# Varying a minibinder against a Streptomyces HPF/RaiA protein

The target is a ribosome-associated protein of the HPF/RaiA family from Streptomyces, or possibly one domain of it.

Target sequence: MAEGDGVAGRGIRVRLDGSASNNDVAALKAWLEREKPLDDRVRDGQLQILERPRAGGPPGHMGAGMEILLVVIGAGAEAVFRELLDQTRRAVDAWLENRRRVESGDSPEARVDPVNPDQG

The site is mostly helical and draws on two stretches of the target. One includes Asp24, Ala27, Trp31, Arg34 and Glu35; the other includes Trp95, Asn98, Arg99, Arg101, Val102 and Glu103. The binder has 69 residues and faces this site with its first two helices.

Starting binder sequence: QEDRRISEEEYRRLSEAMERELKRLRRAGEQGESFYEFFDLYDKARRVYRRNSSYDEFLALAEKFAAKV

Structure prediction before any mutation:
């Protein structure tokens, strides 16, 4: 009953837009899984990194139909969540920089948003 | 001597060679694991440069990249 009280969110949603494909989403997921702070939490059972279909994406939507969700397990402290959000944003930005350097045309764009994943 | 860091010029030359190959694969319409396997090695190499600039670690990744070509 106490879950969700005083916590901004329990998940982090990462979306790729623009010219991205589902292969880009898979590559970004693998990249995030190798990020040391995230990898440590996944191994400890404190974080899950999942790929899922995007809800409500079709009209005007270009690019990937999948998104990445980082689910924080058992965390109650907002400071811990905020640190994870910052680490995720930095990792995504680094990936985007690398991805842009090897693209001949349009490059993916990314959005990283806190979300509450525990209720459907 | 084996502990040296990669210089900026060496890094630029090697990373640009990897970038050229990746761009070629994109223009050729490569999809799936081929492009992304090369891209993964490139990503790791750029991370090495930014974090510690280790010549040995970078060259190991560049060698793996070249061996797949």
């Amino acid at each position: 009953m106490a879950e969700g009280d005083g916590v901004a969110g329990r998940g982090i949603r990462v979306r790729l837009d623009g010219s991205a494909s589902n292969n880009d989403v898979a590559a970004l997921k693998a990249w995030l899984e190798r990020e040391k702070p995230l990898d440590d939490r996944v191994r400890d059972g404190q974080l899950q990194i999942l790929e899922r279909p995007r809800a409500g994406g079709p009209p005007g939507h270009m690019g990937a139909g999948m998104e990445i969700l980082l689910v924080v397990i058992g965390a109650g402290a907002e400071a811990v969540f905020r640190e994870l959000l910052d680490q995720t944003r930095r990792a995504v930005d680094a990936w985007l920089e690398n991805r842009r350097r090897v693209e001949s045309g349009d490059s993916p764009e990314a959005r990283v948003d806190p979300v509450n994943p525990d209720q459907g | 001597q084996e502990d040296r860091r990669i210089s900026e010029e060496e890094y630029r030359r090697l990373s640009e060679a990897m970038e050229r190959e990746l761009k070629r694969l994109r223009r050729a319409g490569e999809q799936g694991e081929s492009f992304y396997e090369f891209f993964d090695l490139y990503d790791k190499a750029r991370r090495v440069y930014r974090r510690n600039s280790s010549y040995d670690e970078f060259l190991a990744l560049a060698e793996k990249f070249a061996a797949k070509v």

The structures and binding effects described here come from a prediction model, so they are plausible estimates and not measurements. Each variant is made from, and compared with, the best design so far, called the incumbent.

1. R47Y, in helix 2, makes predicted binding much stronger. The binder's Arg47 lies against target Trp31 and forms a salt bridge with Glu35, but also sits near the positive Arg34. Tyrosine rests on both Trp31 and Arg34 and hydrogen-bonds to the Arg34 backbone. Replacing repulsion with packing probably outweighs the lost salt bridge. Binder Asp43 also gains a hydrogen bond to target Trp95. The mutation is carried forward.

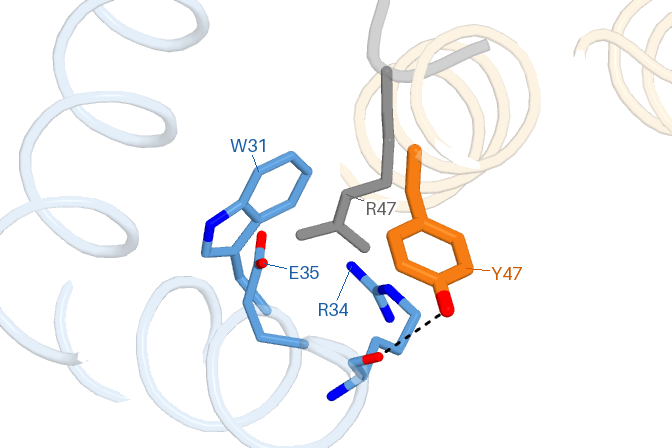
R47Y with target Trp31, Arg34 and Glu35, showing the old side chain in gray, the new one in orange and target residues in blue. Here and below, any dashes link polar atoms that lie close in one sampled model; only those that persist from model to model count as bonds in the text.

2. With E19Q/Y36I, computed binding goes down sharply, and the incumbent stays. Binder Glu19 in helix 1 forms a salt bridge with target Arg101, while Tyr36 in helix 2 hydrogen-bonds to target Ser21 and Asp24. Glutamine lacks the charge, and isoleucine lacks both ring and hydroxyl. The variant cannot be placed reliably on the target, and either mutation could be responsible.

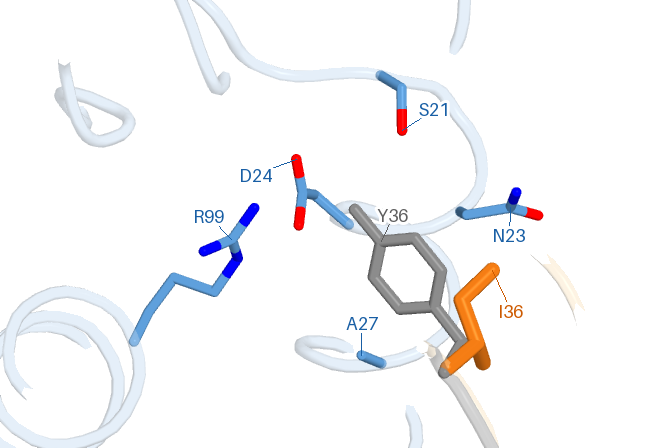
Y36I laid onto the incumbent's pose, near target Ser21, Asn23 and Asp24.

3. R46T/R51E is predicted to improve binding. In helix 2, Thr46 keeps the arginine's hydrogen bond and packing with target Asn98 while removing a positive charge beside target Arg101. Binder position 51 makes no consistent contact before or after. Less repulsion is a plausible explanation, although the two mutations are not tested separately. Both join the incumbent.

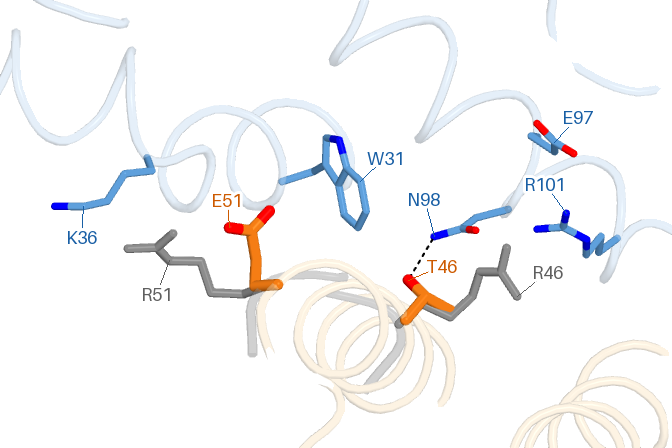
R46T/R51E with nearby target residues, including Trp31, Asn98 and Arg101.

4. Computed binding goes up with F38L/K44Q, and both helix 2 mutations are kept. Gln44 still lies against target Arg34, without the lysine's like charge, and binder Lys23 picks up contact with target Glu103. Neither side chain at binder position 38 steadily touches the target. Charge relief again seems likely, but an indirect contribution from Leu38 remains possible.

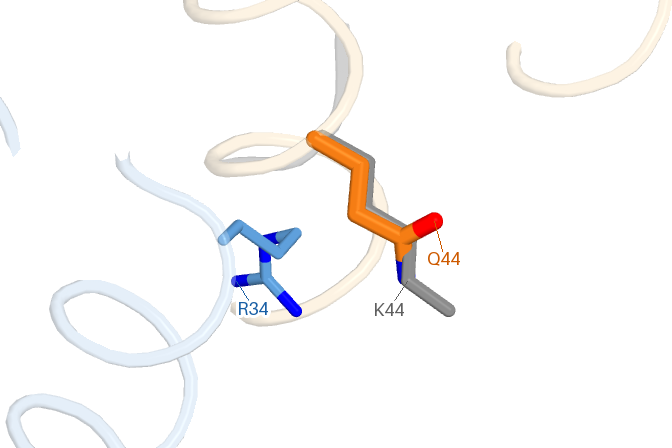
K44Q beside target Arg34.

5. Y47L leaves predicted binding about the same. Leucine covers target Trp31 and Arg34 as tyrosine does, but cannot make its hydrogen bond to the backbone. This suggests that the position mainly needs an uncharged side chain that packs well, with the hydroxyl adding little. The incumbent keeps Tyr47.

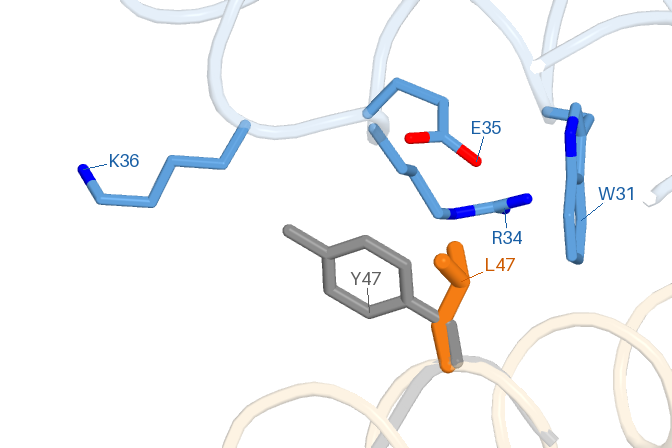
Y47L with target Trp31, Arg34, Glu35 and Lys36.

6. Q44E is predicted to impair binding severely and is dropped. Binder Gln44 touches target Arg34, so glutamate might be expected to add a salt bridge. Instead, the binder adopts a different pose in which Glu44 has no lasting partner. The contacts do not explain why. Removing a like charge and introducing an opposite one need not have similar effects.

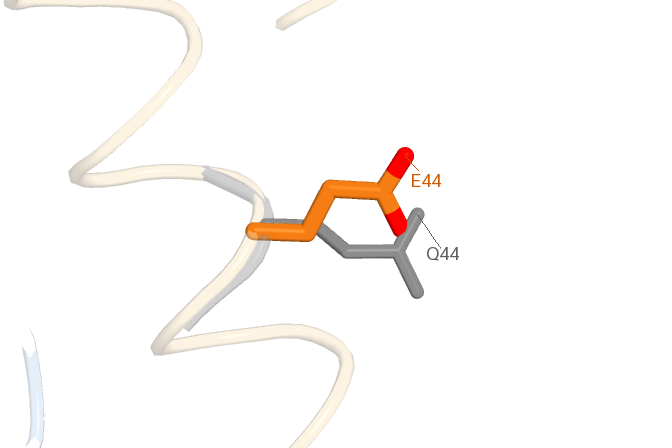
Q44E with the old binder laid onto the new pose, where no target residue is close enough to draw.

7. For Y42D/D43Y, predicted binding is much weaker, and the pair is discarded. In helix 2 of the incumbent, Tyr42 covers target Asn98 and Val102, while Asp43 touches target Trp31 and hydrogen-bonds to Trp95 and Asn98. The swap yields no dependable pose. It may both strip cover from a nonpolar patch and crowd a site suited to a small hydrogen-bond acceptor.

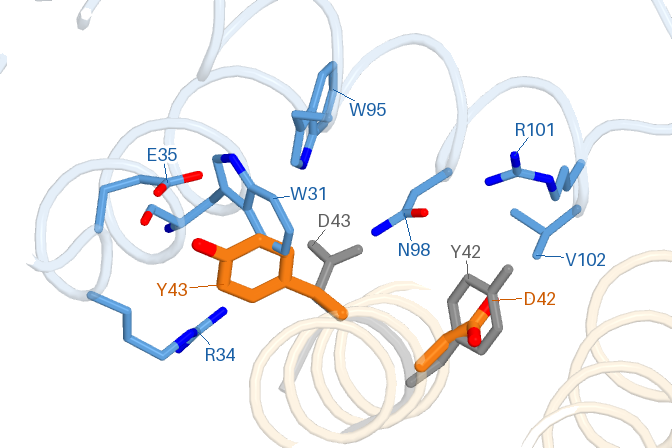
Y42D/D43Y laid onto the incumbent's pose, near target Trp31, Trp95, Asn98 and Val102.

8. R26L/R50Q sends computed binding far down, leaving the incumbent in place. Binder Arg26 in helix 1 pairs with target Glu103, and binder Arg50 in helix 2 with target Glu35. Neither replacement can form a salt bridge, and the variant's placement is uncertain. Although Arg26 sits near target Arg99, one or both bridges appear to be worth more than relief of that repulsion.

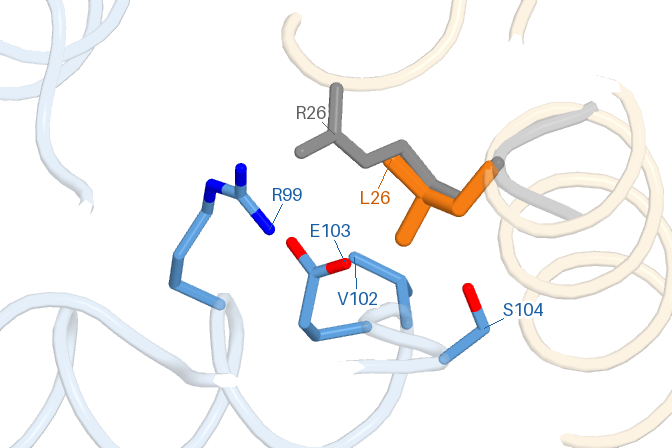
R26L laid onto the incumbent's pose, with target Arg99, Val102, Glu103 and Ser104.

9. With T46Q, predicted binding is essentially unchanged, so Thr46 stays. Glutamine still touches target Asn98 but loses the hydrogen bond to it, and binder Lys23 loses contact with target Glu103. That hydrogen bond seems dispensable. What threonine and glutamine share is a neutral, polar side chain near target Arg101.

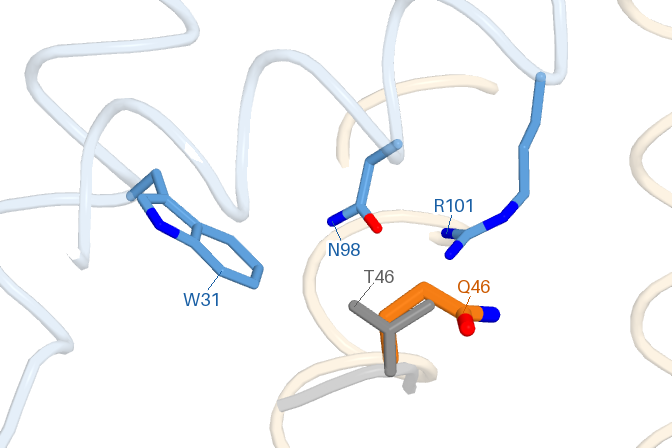
T46Q with target Trp31, Asn98 and Arg101.

10. L22F/K23D makes predicted binding far weaker and is not kept. Both original helix 1 residues touch target Val102, and the lysine also reaches Glu103 and Ser104. In the variant the pose shifts, neither new residue holds a contact, and binder Glu19 leaves target Arg101 and Val102. Phenylalanine may be too bulky, or the short, negative aspartate may be ill suited to the neighborhood of Glu103.

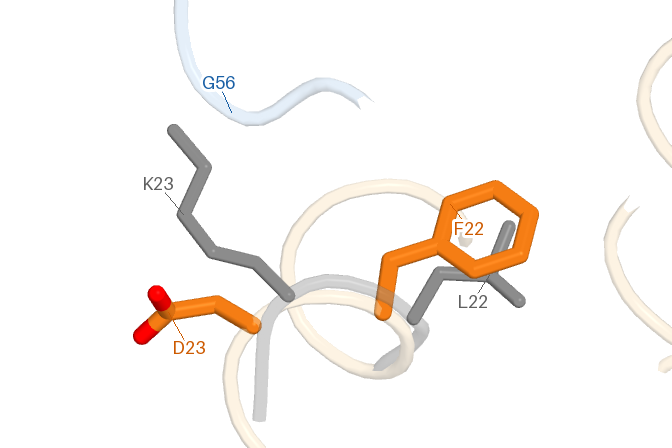
L22F/K23D with the old binder laid onto the new pose, near target Gly56.

11. Y42E/T46D is predicted to impair binding greatly, and the incumbent stands. Binder Tyr42 and Thr46 both touch target Asn98, with the tyrosine also covering Val102. With two carboxylates in their place, no reliable complex emerges. Charged groups are costly to withdraw from water, which could matter at either position even with target Arg101 nearby.

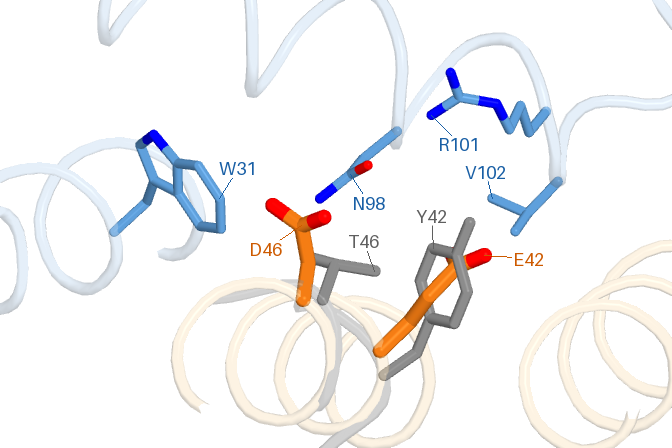
Y42E/T46D laid onto the incumbent's pose, with target Trp31, Asn98, Arg101 and Val102.

12. Computed binding goes down steeply with E19L/Y42L, which is set aside. Binder Leu19 preserves the contacts with target Arg101 and Val102, but Leu42 only grazes target Asn98 and Val102. Binder Lys23, Phe35 and Tyr47 each lose a contact too. The pattern points toward the missing ring at position 42, though a cost from E19L cannot be excluded.

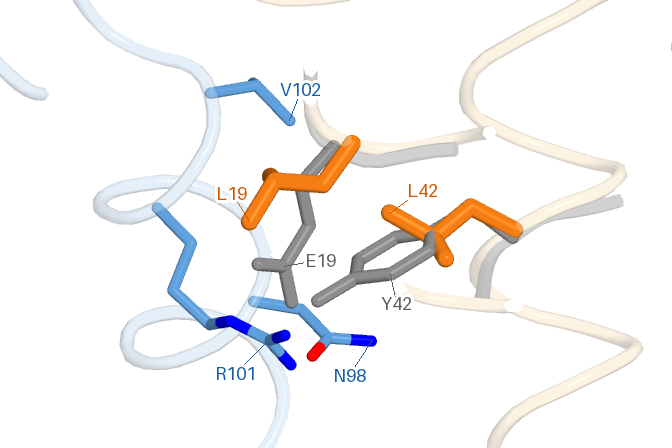
E19L/Y42L with target Asn98, Arg101 and Val102.

13. Y42E alone makes predicted binding much weaker, so Tyr42 is retained. Without the ring lying across target Asn98 and Val102, the binder has no trustworthy pose. This mutation is enough to account for the result of Y42E/T46D, leaving the effect of T46D unknown. Together with the aspartate and leucine variants, it suggests that position 42 needs a broad aromatic surface.

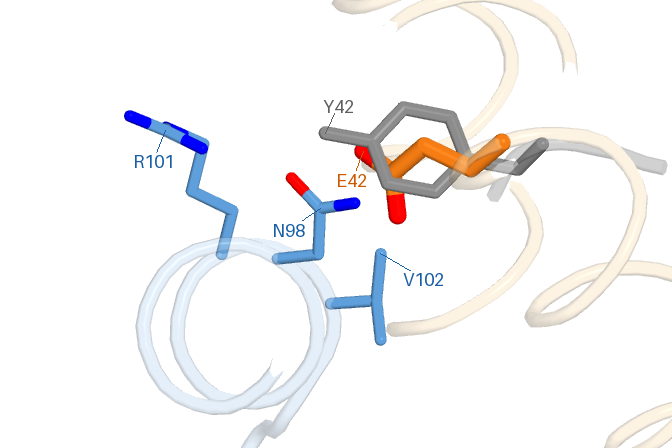
Y42E laid onto the incumbent's pose, with target Asn98, Arg101 and Val102.

14. R26K/F35Y is predicted to impair binding and is not adopted. Binder Lys26 maintains the salt bridge to target Glu103. In helix 2, however, Phe35 rests on target Arg99 and Val102, whereas Tyr35 merely brushes Val102. Binder Lys23 and Phe39 also lose contact with target Glu103 and Asn98, respectively. The added hydroxyl looks the likelier cause, but the pair does not isolate it.

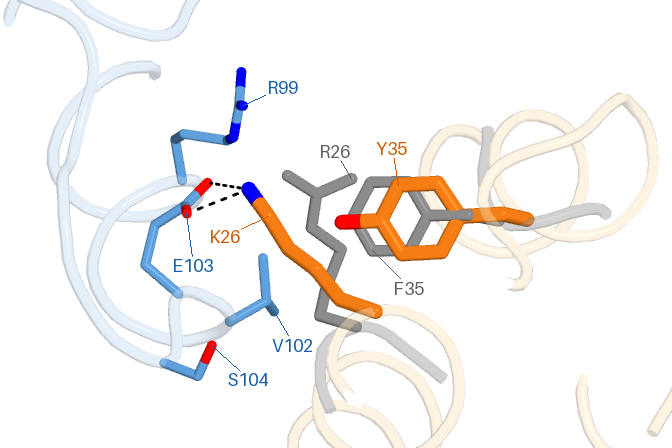
R26K/F35Y with target Arg99, Val102, Glu103 and Ser104.

15. With F39Y/R50Q, predicted binding is far weaker, and neither mutation is kept. Binder Phe39 in helix 2 nestles among target Ala27, Trp95, Asn98, Arg99 and Val102. Tyrosine gains a hydrogen bond to the Arg99 backbone but loses Asn98, and binder Phe35 comes away from Arg99 and Val102. Binder Gln50 gives up the salt bridge to target Glu35. Disturbed packing, the lost bridge or both may be responsible.

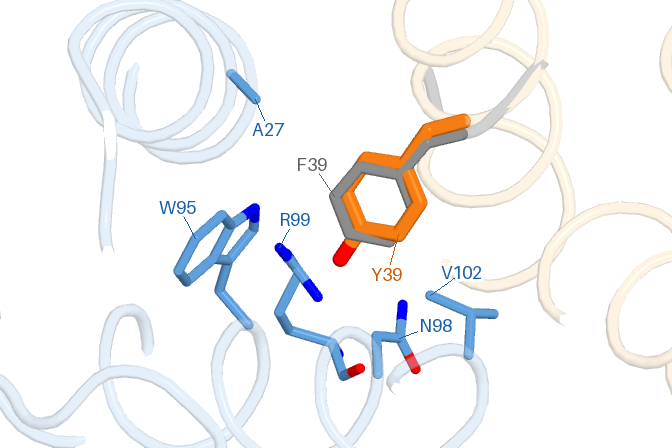
F39Y among target Ala27, Trp95, Asn98, Arg99 and Val102.

16. Y36F leaves computed binding roughly level, and Tyr36 stays. Phenylalanine loses the hydrogen bond to target Asp24 but still lies against Asn23 and Asp24 and also reaches Ala27. Elsewhere, binder Tyr47 loses contact with target Trp31. The ring appears to matter more than its hydroxyl, which also fits the earlier variant containing isoleucine here.

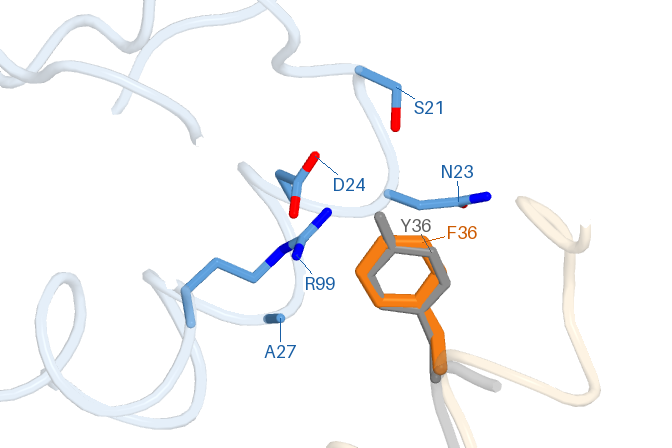
Y36F with nearby target residues, including Asn23, Asp24 and Ala27.

17. Predicted binding holds about steady with K23R. Binder Lys23 runs along target Val102, Glu103 and Ser104; arginine keeps the Val102 contact and trades the others for a hydrogen bond to the backbone of target Arg101. Either long, positive side chain seems acceptable, and the incumbent keeps lysine.

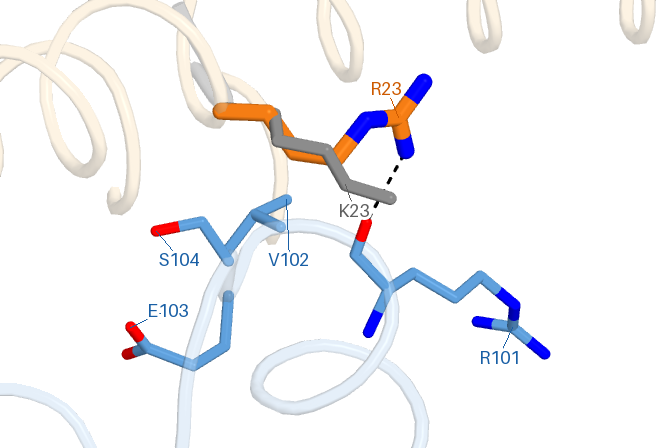
K23R with target Arg101, Val102, Glu103 and Ser104.

18. F39I/D40E brings computed binding down sharply and is discarded. In helix 2, Glu40 preserves the aspartate's salt bridge to target Arg34, but Ile39 makes only glancing contact with target Arg99 and Val102. Binder Phe35 loses its packing, and Asp43 its hydrogen bond to target Trp95. A smaller, branched side chain probably cannot fill the ring's space, although D40E may contribute.

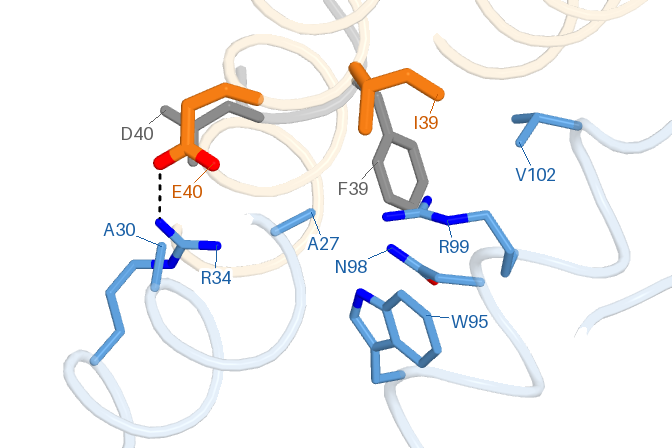
F39I/D40E with nearby target residues, including Arg34, Trp95, Arg99 and Val102.

19. L22W/F39Q is predicted to impair binding severely, and the incumbent is unchanged. Binder Leu22 and Phe39 both touch target Val102, and the phenylalanine also spans Ala27 and Trp95. The variant has no credible pose from which to read new contacts. Tryptophan may crowd the interface, while polar glutamine is probably a poor substitute for a nonpolar ring.

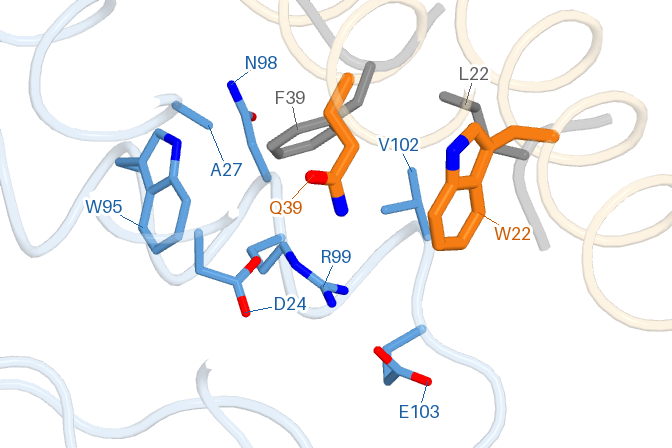
L22W/F39Q laid onto the incumbent's pose, near target Ala27, Trp95 and Val102.

The best design overall carries F38L/K44Q/R46T/R47Y/R51E. Its predicted binding is much stronger than that of the starting binder, and its interface is modelled with confidence.

Final binder sequence: QEDRRISEEEYRRLSEAMERELKRLRRAGEQGESFYELFDLYDQATYVYRENSSYDEFLALAEKFAAKV

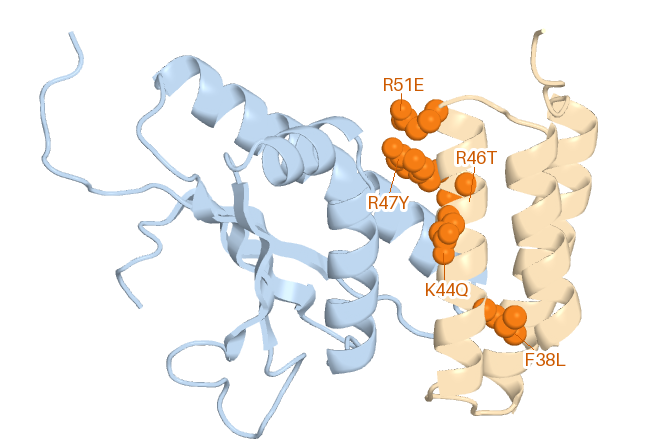
The whole final complex, with the target in pale blue, the binder in pale orange and side chains that differ from the start as orange spheres.

Against this target, the predictions favor an aromatic core on binder helix 2, with Phe35, Phe39 and Tyr42 covering the surface around target Trp95, Asn98, Arg99 and Val102. The evidence is most direct for Tyr42, since the other two change only in paired mutations. Binder position 36 accepts tyrosine or phenylalanine, and position 47 accepts tyrosine or leucine against target Trp31 and Arg34. On helix 1, the favored designs approach target Val102 with Leu22 and a long, positive side chain at position 23.

Around that core, the predictions favor neutral, polar side chains at binder positions 44 and 46, near target Arg34 and Arg101. The favored designs also keep the hydrogen bonds of binder Asp43 and the salt bridges from binder Arg26, Asp40 and Arg50 to target Glu103, Arg34 and Glu35, respectively, though none is tested alone. The computed results argue against positive charge at binder position 47, and probably at 44 and 46, and against glutamate at 42 or 44. More tentatively, they discourage replacing the ring at 39 with a smaller side chain or adding a hydroxyl at 35 or 39.